# Designing a minibinder against a bacterial DUF3368 protein

The target is a bacterial DUF3368 domain-containing protein, or possibly one domain of it.

Target sequence: MHDRTPYIIFDNCVLSNFSTADSLDIVKKFYAGSAHVTSFVVAENIKGILKGHDGLLKVRDAIKAGWIKEIPLDTTEEKTLFETLSISLGFGEASSIAIAKTRGFVFACDDKIARKEAAFLGVKLTGTVGILIKAIKKEIIDSKEADSILNRMIANGFYSPVNSLSQFLSPR

Starting binder: MYVFVYKAYDKDLKITVTIVILIKKIGNKKFVQVIYLSLDDVSGKISKKMQELIQRLVEENKKKVK

Here is the predicted structure of the unmutated complex.
């Protein structure tokens, strides 16, 4: 019987949402030392920066500083699963799910198709909204601040399943 | 598909480069995709010596794919 350590691996889009909304510190508070990205997600980050998406610089800085750890695909099982998943998913998503499945990580992702594939494999999921809800429940931010952050994310292109987070408050 | 990941220091540009080599074999043909990047410099530039290293790594890893 093993103590669960909830390591987490991030899709680029989740990190982008928090970074472009100037709220990456929320991710840092919860996940510094347990946050991971694959080399493919790092490549997506750098390509976005090259295209002029300066909001992604804080994600690059987090990886460079090491509180988000870059990890490679390692085992034959991971590489085989990556190949299968990359038929229908991008390399960032496919590599993240492969590692999450094999190493027991939570997968942070907002893409509906990628989330469905991960769920089919038994991978535990979170996403942008789930992390914001955690931040409200842990009283790092109140619901008004959370809605402001969510609205900035939506303004920057996040296709949110909800338009307000007030319904997820714990009583204070 | 076969995935090979390397980190190497570009001494001329003083940056650490991550090299991802993807090899897919279809029949007798091998198809190679190379992605290289650096957290130290997002420009995508690498030195001539680094280009030569990447080419050697590609050729070596193609031999590993049967």
């Amino acid at each position: 019987m093993h103590d669960r350590t909830p390591y987490i691996i991030f899709d680029n889009c989740v990190l982008s949402n928090f970074s472009t909304a100037d709220s990456l510190d929320i991710v840092k508070k919860f996940y510094a030392g347990s946050a991971h990205v694959t080399s493919f997600v790092v490549a997506e980050n750098i390509k976005g920066i090259l295209k002029g998406h300066d909001g992604l610089l804080k994600v690059r800085d987090a990886i460079k500083a090491g509180w988000i750890k870059e990890i490679p695909l390692d085992t034959t099982e991971e590489k085989t699963l990556f190949e299968t998943l990359s038929i229908s998913l991008g390399f960032g998503e496919a590599s993240s799910i492969a590692i999450a499945k094999t190493r027991g990580f939570v997968f942070a992702c907002d893409d509906k198709i990628a989330r469905k594939e991960a769920a089919f494999l038994g991978v535990k999921l979170t996403g942008t909204v789930g992390i914001l809800i955690k931040a409200i429940k842990k009283e790092i931010i109140d619901s008004k601040e959370a809605d402001s952050i969510l609205n900035r994310m939506i303004a920057n292109g996040f296709y949110s399943p909800v338009n307000s987070l007030s319904q997820f408050l714990s009583p204070r | 598909m076969y995935v090979f990941v390397y980190k190497a220091y570009d001494k001329d540009l003083k940056i650490t480069v991550t090299i991802v080599i993807l090899i897919k074999k279809i029949g007798n043909k091998k198809f190679v995709q190379v992605i290289y990047l650096s957290l130290d410099d997002v420009s995508g530039k690498i030195s001539k010596k680094m280009q030569e290293l990447i080419q050697r790594l590609v050729e070596e890893n193609k031999k590993k794919v049967k």

All structures and binding outcomes described here come from computation, and none has been measured.

## 1. V5Q

Q: What happens when V5Q puts a polar side chain on the binder's first strand?

A: Predicted affinity rises sharply, and this variant becomes the current lead. Valine only grazes the target's S39 and P72, whereas glutamine hydrogen-bonds to S39 and rests against P72. Binder L37 also gains contact with target V42. Glutamine's longer reach and amide tip probably suit the serine hydroxyl.

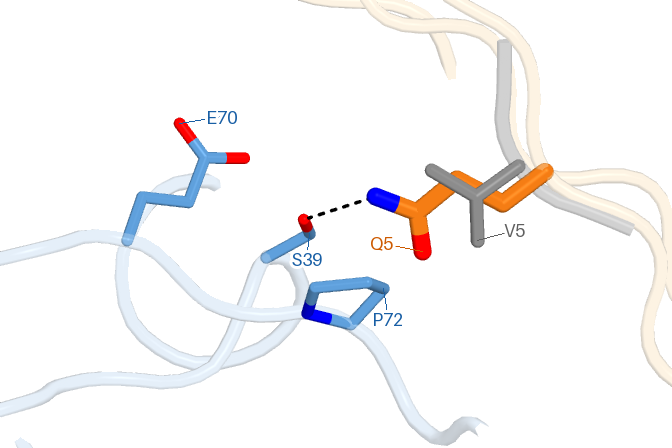
V5Q, with the old side chain in gray, the new one in orange, and target S39, E70 and P72 in blue. Only one of the repeated predictions is pictured each time, with dashes for its possible hydrogen bonds; some don't hold up in repeat predictions, and the text doesn't count them.

## 2. V20I

Q: Does one extra carbon on the second strand, through V20I, matter?

A: It raises predicted affinity, and the mutation is kept. Isoleucine preserves valine's contact with target F40 and also reaches target S39, although binder M1 leaves target F91. The added carbon seems to fill spare room while retaining the branched shape that strands favor.

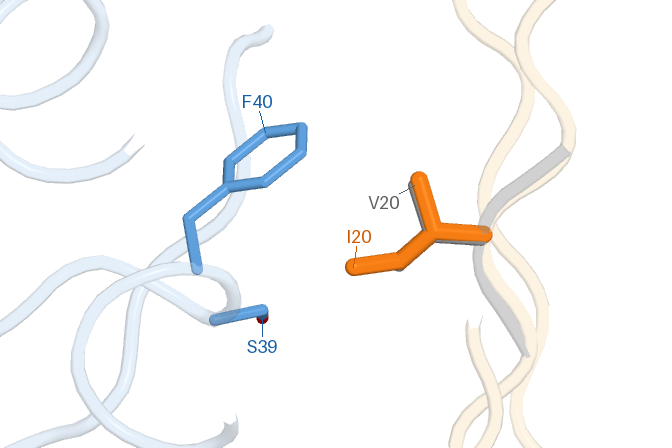
V20I beside target S39 and F40.

## 3. D40V

Q: How does the current lead respond to D40V, which makes an acidic loop residue hydrophobic?

A: Predicted affinity falls, so aspartate stays. Its salt bridge with target K64 gives way to a glancing contact, and binder V42 loses its packing against target I49. Valine offers the lysine no opposite charge, a likely reason for the decline.

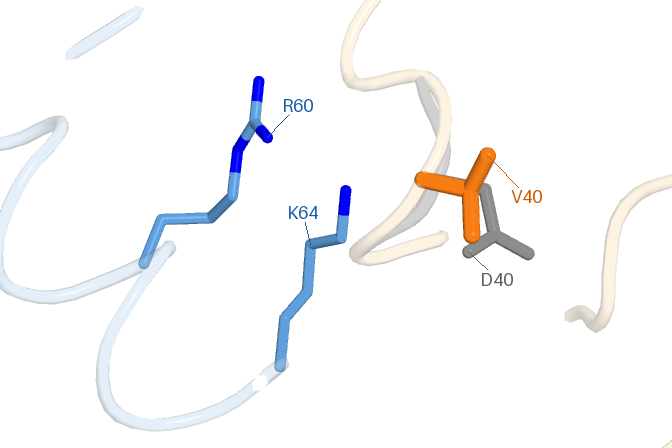
D40V with target R60 and K64.

## 4. L22F, Q33K and L39S

Q: What comes of combining L22F on the second strand, Q33K on the third and L39S in a loop?

A: Predicted affinity falls steeply, and the variant is dropped. In the current lead, L22 lies against target F40 and F91, and Q33 brushes F91. Binder L39 packs with target V42 and I63 and has a backbone hydrogen bond to target R60. The variant cannot be placed reliably on the target, so its contacts are unknown and no single mutation can be blamed.

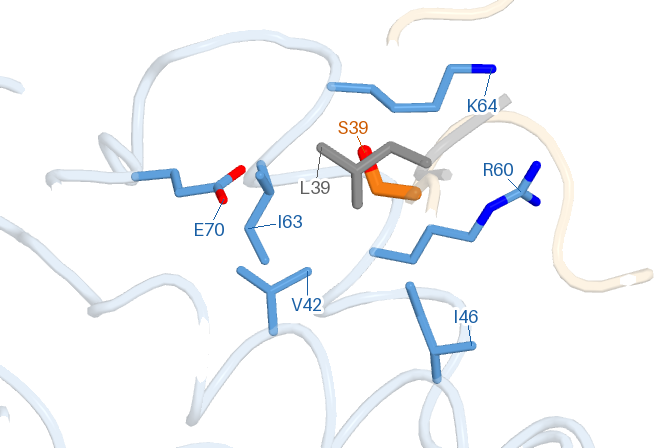
L39S among target V42, I46, R60 and I63.

## 5. Q33W

Q: What does a large aromatic residue, Q33W, do on the third strand?

A: It lowers predicted affinity, and glutamine is retained. Glutamine makes marginal contact with target F91, while tryptophan finds no lasting partner. A nearby phenylalanine evidently does not guarantee that an added ring will stack.

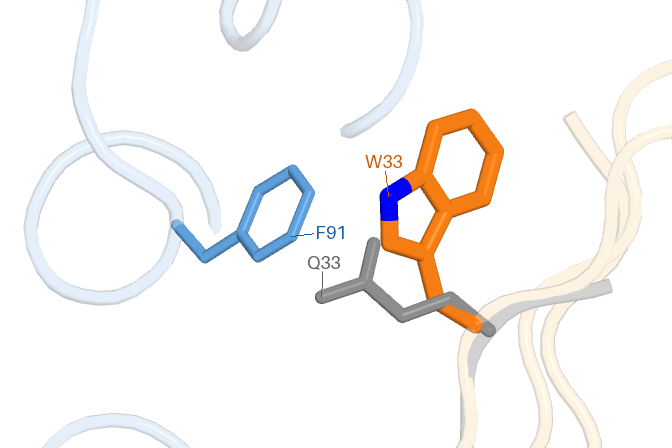
Q33W and target F91.

## 6. V42I

Q: Suppose V42I enlarges a hydrophobic residue in the binder's loop?

A: Predicted affinity holds about level, and the current lead stands. Isoleucine keeps target I46 and I49 and adds L50 and R60. Meanwhile, binder M1 regains target F91 but loses its backbone hydrogen bond to target E83. These changes may offset one another.

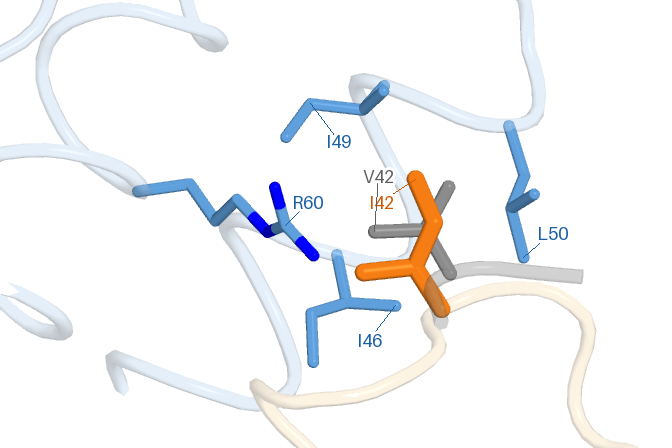
V42I with target I46, I49, L50 and R60.

## 7. D40A

Q: How does a small, neutral side chain fare in the loop with D40A?

A: Predicted affinity falls, and the mutation is set aside. Like valine, alanine merely skims target K64 where aspartate forms a salt bridge. Two neutral replacements of different sizes now suggest that the missing charge is the cause.

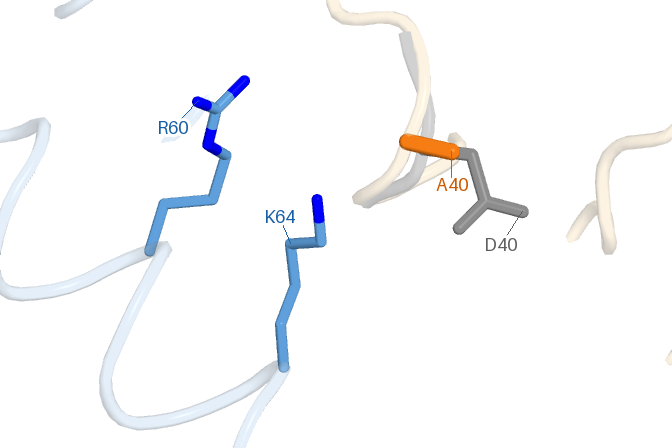
D40A with target R60 and K64.

## 8. S38Y

Q: What follows when S38Y swaps a small loop residue for tyrosine?

A: A large fall in predicted affinity follows, so serine remains. Either residue only brushes target I46. Binder L39 trades packing with target V42 for R60, while binder M1 and V42 pick up target F91 and L50, respectively. The ring may disturb the loop, but the contacts do not clearly explain so large a loss.

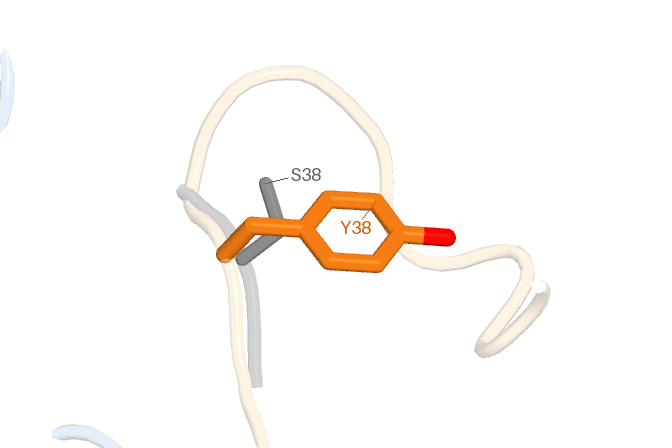
S38Y, with no target residue near enough to show.

## 9. A8T, K24Y and V42L

Q: What is the joint effect of A8T on the first strand, K24Y on the second and V42L in the loop?

A: Together they lower predicted affinity, and none is kept. Binder position 8 has no stable contact either way, and Y24 just reaches target F91, which lysine did not. L42 meets target I46 and I49 as valine did. Binder Q5 gains a hydrogen bond to the target's L73 backbone, and L39 gains target I46, so the contacts leave the decline unexplained.

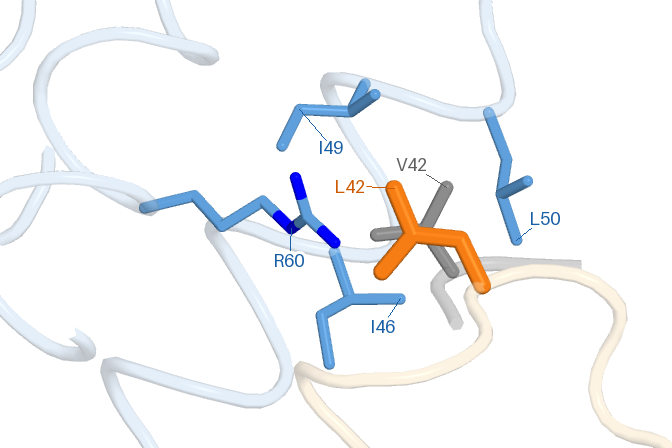
V42L near target I46, I49, L50 and R60.

## 10. M1Y

Q: How does M1Y, at the binder's N-terminus, affect the design?

A: Predicted affinity falls a long way, and methionine stays. M1 lies against target F82 and E83, with a backbone hydrogen bond to E83, whereas tyrosine packs against target F91. The binder shifts, losing the backbone hydrogen bonds from V3 to target K79 and from L39 to target R60. A rigid ring may not fit where flexible methionine does.

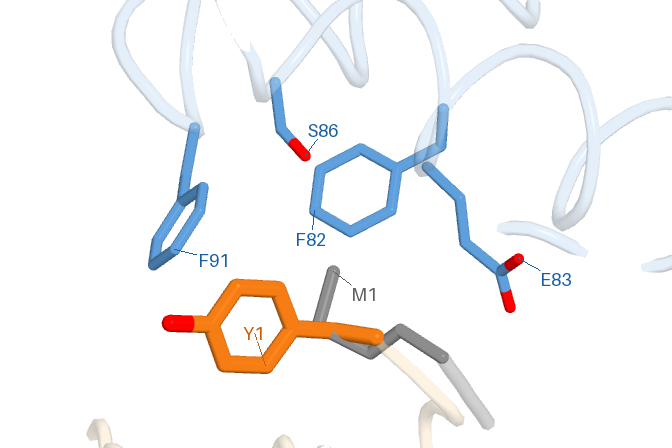
M1Y with target F82, E83, S86 and F91.

## 11. Q5K, I35V and D41Q

Q: What if the strand mutations Q5K and I35V accompany D41Q in the loop?

A: Predicted affinity falls sharply, leaving the current lead in place. K5 still hydrogen-bonds to target S39 but gives up P72, and it forms a salt bridge with target E70 as binder K7 loses its own. The shorter V35 loses target F40 and only grazes A43, while Q41 loses aspartate's faint contact with target R60.

Elsewhere, binder V3 loses its bond to target K79 and L37 leaves target I46, although L22 and Q33 gain packing with target F82 and F91, respectively. Lost hydrophobic contact may contribute, but the mutations' effects cannot be separated.

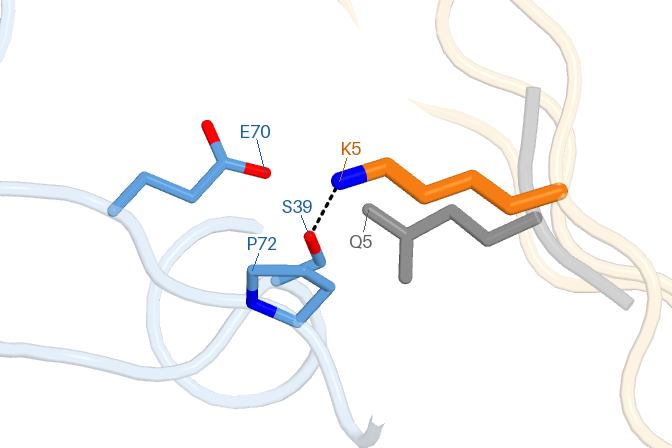
Q5K with target S39, E70 and P72.

## 12. L22Y

Q: Binder L22, on the second strand, faces target phenylalanines, so what does L22Y do?

A: Predicted affinity falls heavily, and leucine is retained. Leucine sits against target F40 and F91, while tyrosine sits against F82 and F91. The site may suit leucine's compact, branched shape better than a long, flat ring.

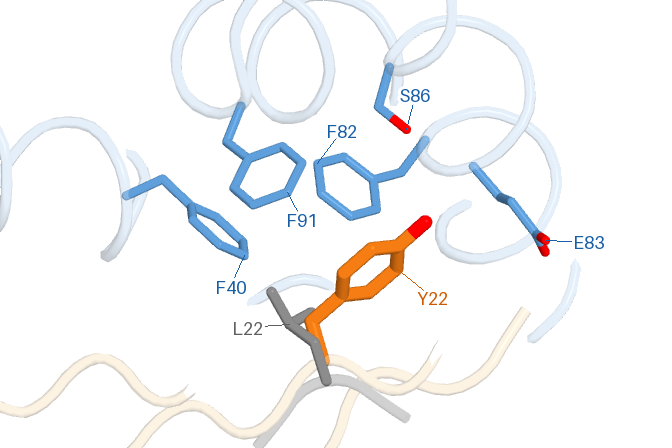
L22Y among target F40, F82 and F91.

## 13. L37Y, V42I and E60K

Q: How do L37Y on the third strand, V42I in the loop and E60K in the helix fare together?

A: Predicted affinity rises, and all three pass into the current lead. Y37 keeps leucine's contacts with target A43 and I46, adds packing with target S39, V42 and E70, and hydrogen-bonds to S39 and E70. Binder I42 adds target R60 to I46 and I49, while binder position 60 has no regular partner before or after. The salt bridge from binder D40 to target K64 is lost.

Tyrosine plausibly suits this mixed patch, with a ring for the nonpolar residues and a hydroxyl for the polar ones, though this variant alone cannot assign credit.

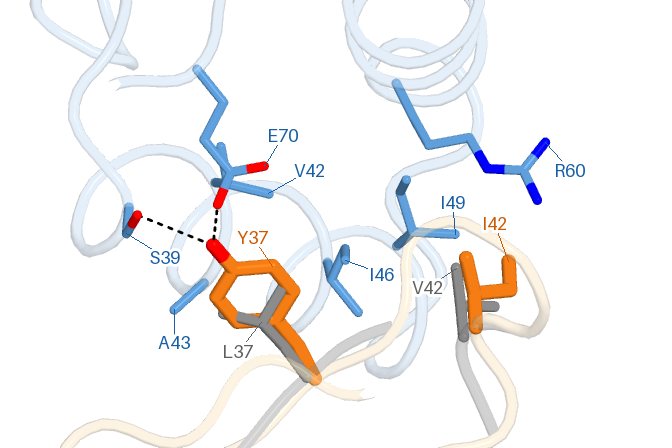
L37Y and V42I with target S39, V42, A43, I46, I49, R60 and E70.

## 14. L22F

Q: What about L22F alone, which gives the second strand a ring without a hydroxyl?

A: The fall in predicted affinity is large, so L22 stays. Phenylalanine retains target F40 and F91 and adds F82, but binder I35 loses its hold on F40. Since both aromatic replacements do poorly, ring bulk is a likelier problem than tyrosine's hydroxyl.

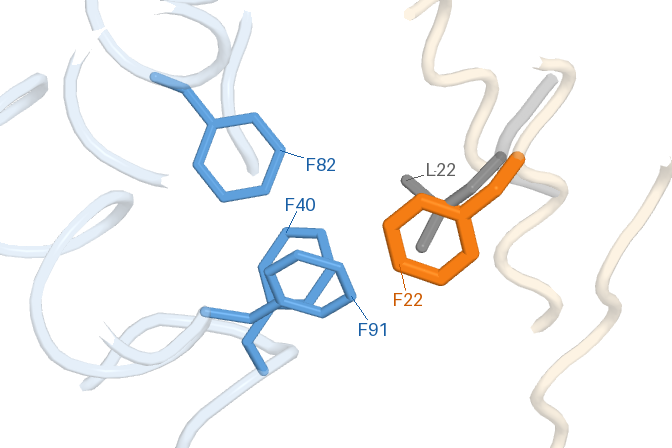
L22F among target F40, F82 and F91.

## 15. K60E

Q: Does restoring the helix's glutamate with K60E make a difference?

A: Predicted affinity hardly moves, and the current lead keeps lysine. Neither residue contacts the target consistently, which suggests that E60K contributes little to variant 13.

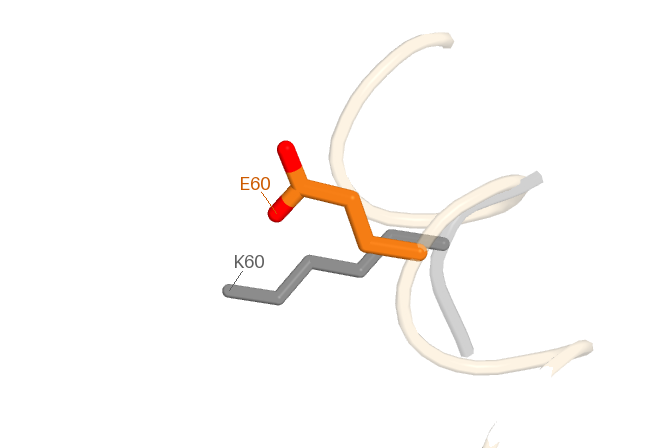
K60E, with no target residue close enough to appear.

## 16. I35Q

Q: What happens when I35Q brings an amide to the third strand?

A: Predicted affinity falls, and isoleucine remains. I35 packs against target F40, whereas glutamine only skims F40, A43 and F91. Binder M1 also loses target F82. This hydrophobic patch probably offers an amide little in return for shedding water.

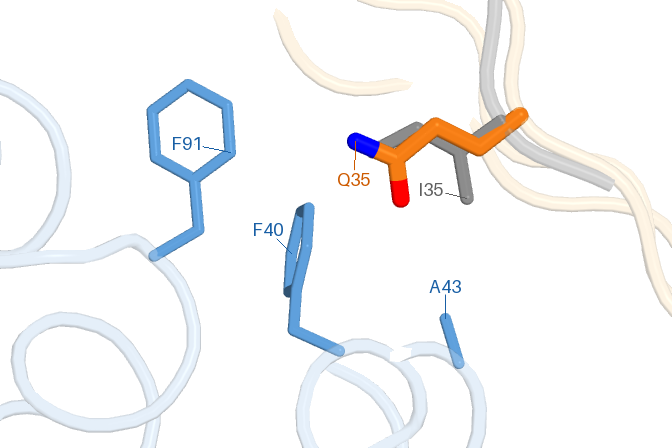
I35Q with target F40, A43 and F91.

## 17. Y2K, I20W and D41Y

Q: Where do Y2K and I20W in the strands, plus D41Y in the loop, take the design?

A: Predicted affinity falls far below that of the current lead, which stands. Binder positions 2 and 41 lose their light contacts with target E83 and R60, respectively. W20 keeps target S39 and F40 and adds P72, and binder L22 gains target F82. However, binder V3, Q5 and K7 lose their polar links to target K79, S39 and E70. Tryptophan may crowd the first strand, though its effect is not isolated.

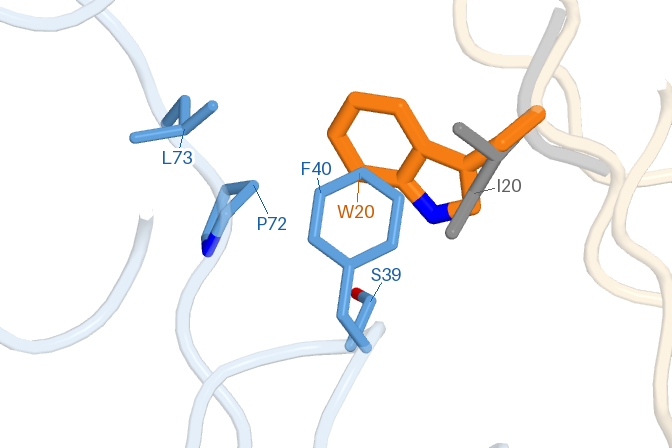
I20W with target S39, F40, P72 and L73.

## 18. T16D, E52K and R56K

Q: What results from T16D on the second strand with E52K and R56K in the helix?

A: Predicted affinity is essentially unchanged, and the mutations are not adopted. None of these positions engages the target steadily in either form. Binder K7 loses its salt bridge with target E70, which hints that this link is dispensable here.

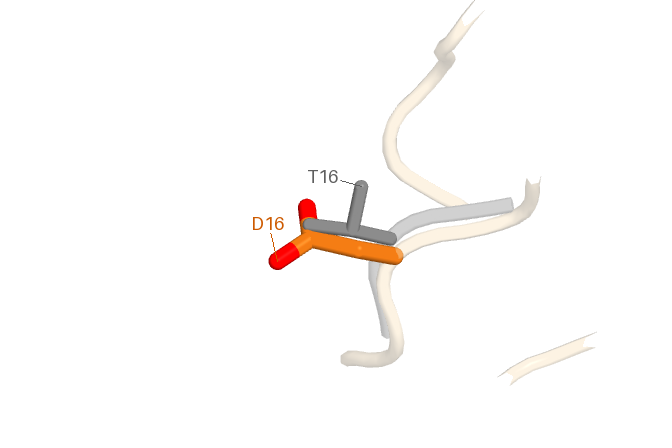
T16D, with no target residue in drawing range.

## 19. I42V

Q: What does returning the binder's loop residue to valine, I42V, change?

A: Predicted affinity stays about the same, so the current lead keeps isoleucine. Both residues meet target I46, I49 and R60. Binder L39 gains packing with target R60, and K7 again loses its bridge to target E70. With V42I and E60K each reversible at little cost, L37Y is the likely source of the gain in variant 13.

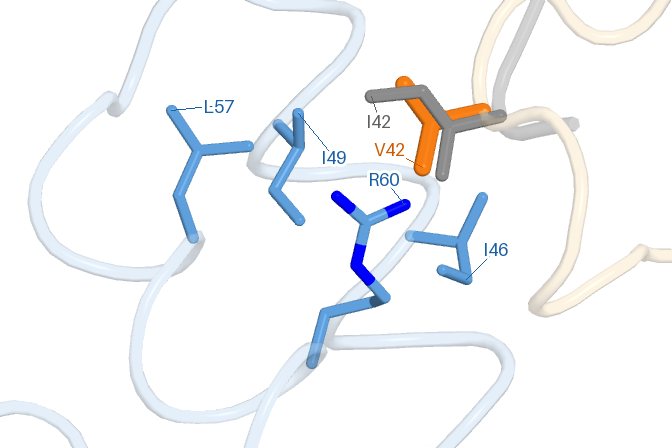
I42V with target I46, I49, L57 and R60.

## What this target wants from a binder

The best design overall is variant 13, carrying V5Q, V20I, L37Y, V42I and E60K. Its predicted affinity is far above the start's, and its interface is modelled with confidence.

Final binder: MYVFQYKAYDKDLKITVTIIILIKKIGNKKFVQVIYYSLDDISGKISKKMQELIQRLVEKNKKKVK

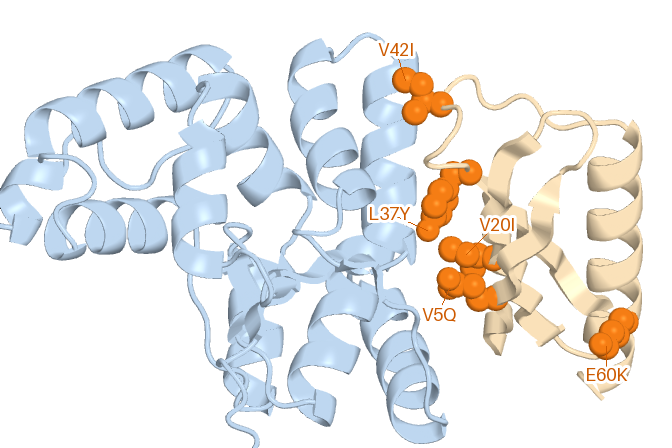
The final complex, with the target in pale blue, the binder in pale orange and side chains that differ from the start as orange spheres.

The predictions favor side chains that both pack and hydrogen-bond around target S39: glutamine at binder position 5, which also rests on target P72, and tyrosine at 37, which also bonds to target E70. Around target F40, they favor the branched aliphatic residues I20, L22 and I35. Flexible binder M1 and nearby V3 cover target F82.

In the binder's loop, L39 meets target V42 and I63, and either valine or isoleucine at 42 serves against target I46 and I49. Aspartate is preferred to valine or alanine at binder position 40, although its salt bridge is absent from the final model.

The predictions argue against aromatic replacements at binder positions 1, 22, 33 and 38, and against glutamine at 35. The charge changes tried away from the interface make little difference, and added contacts alone do not ensure higher predicted affinity.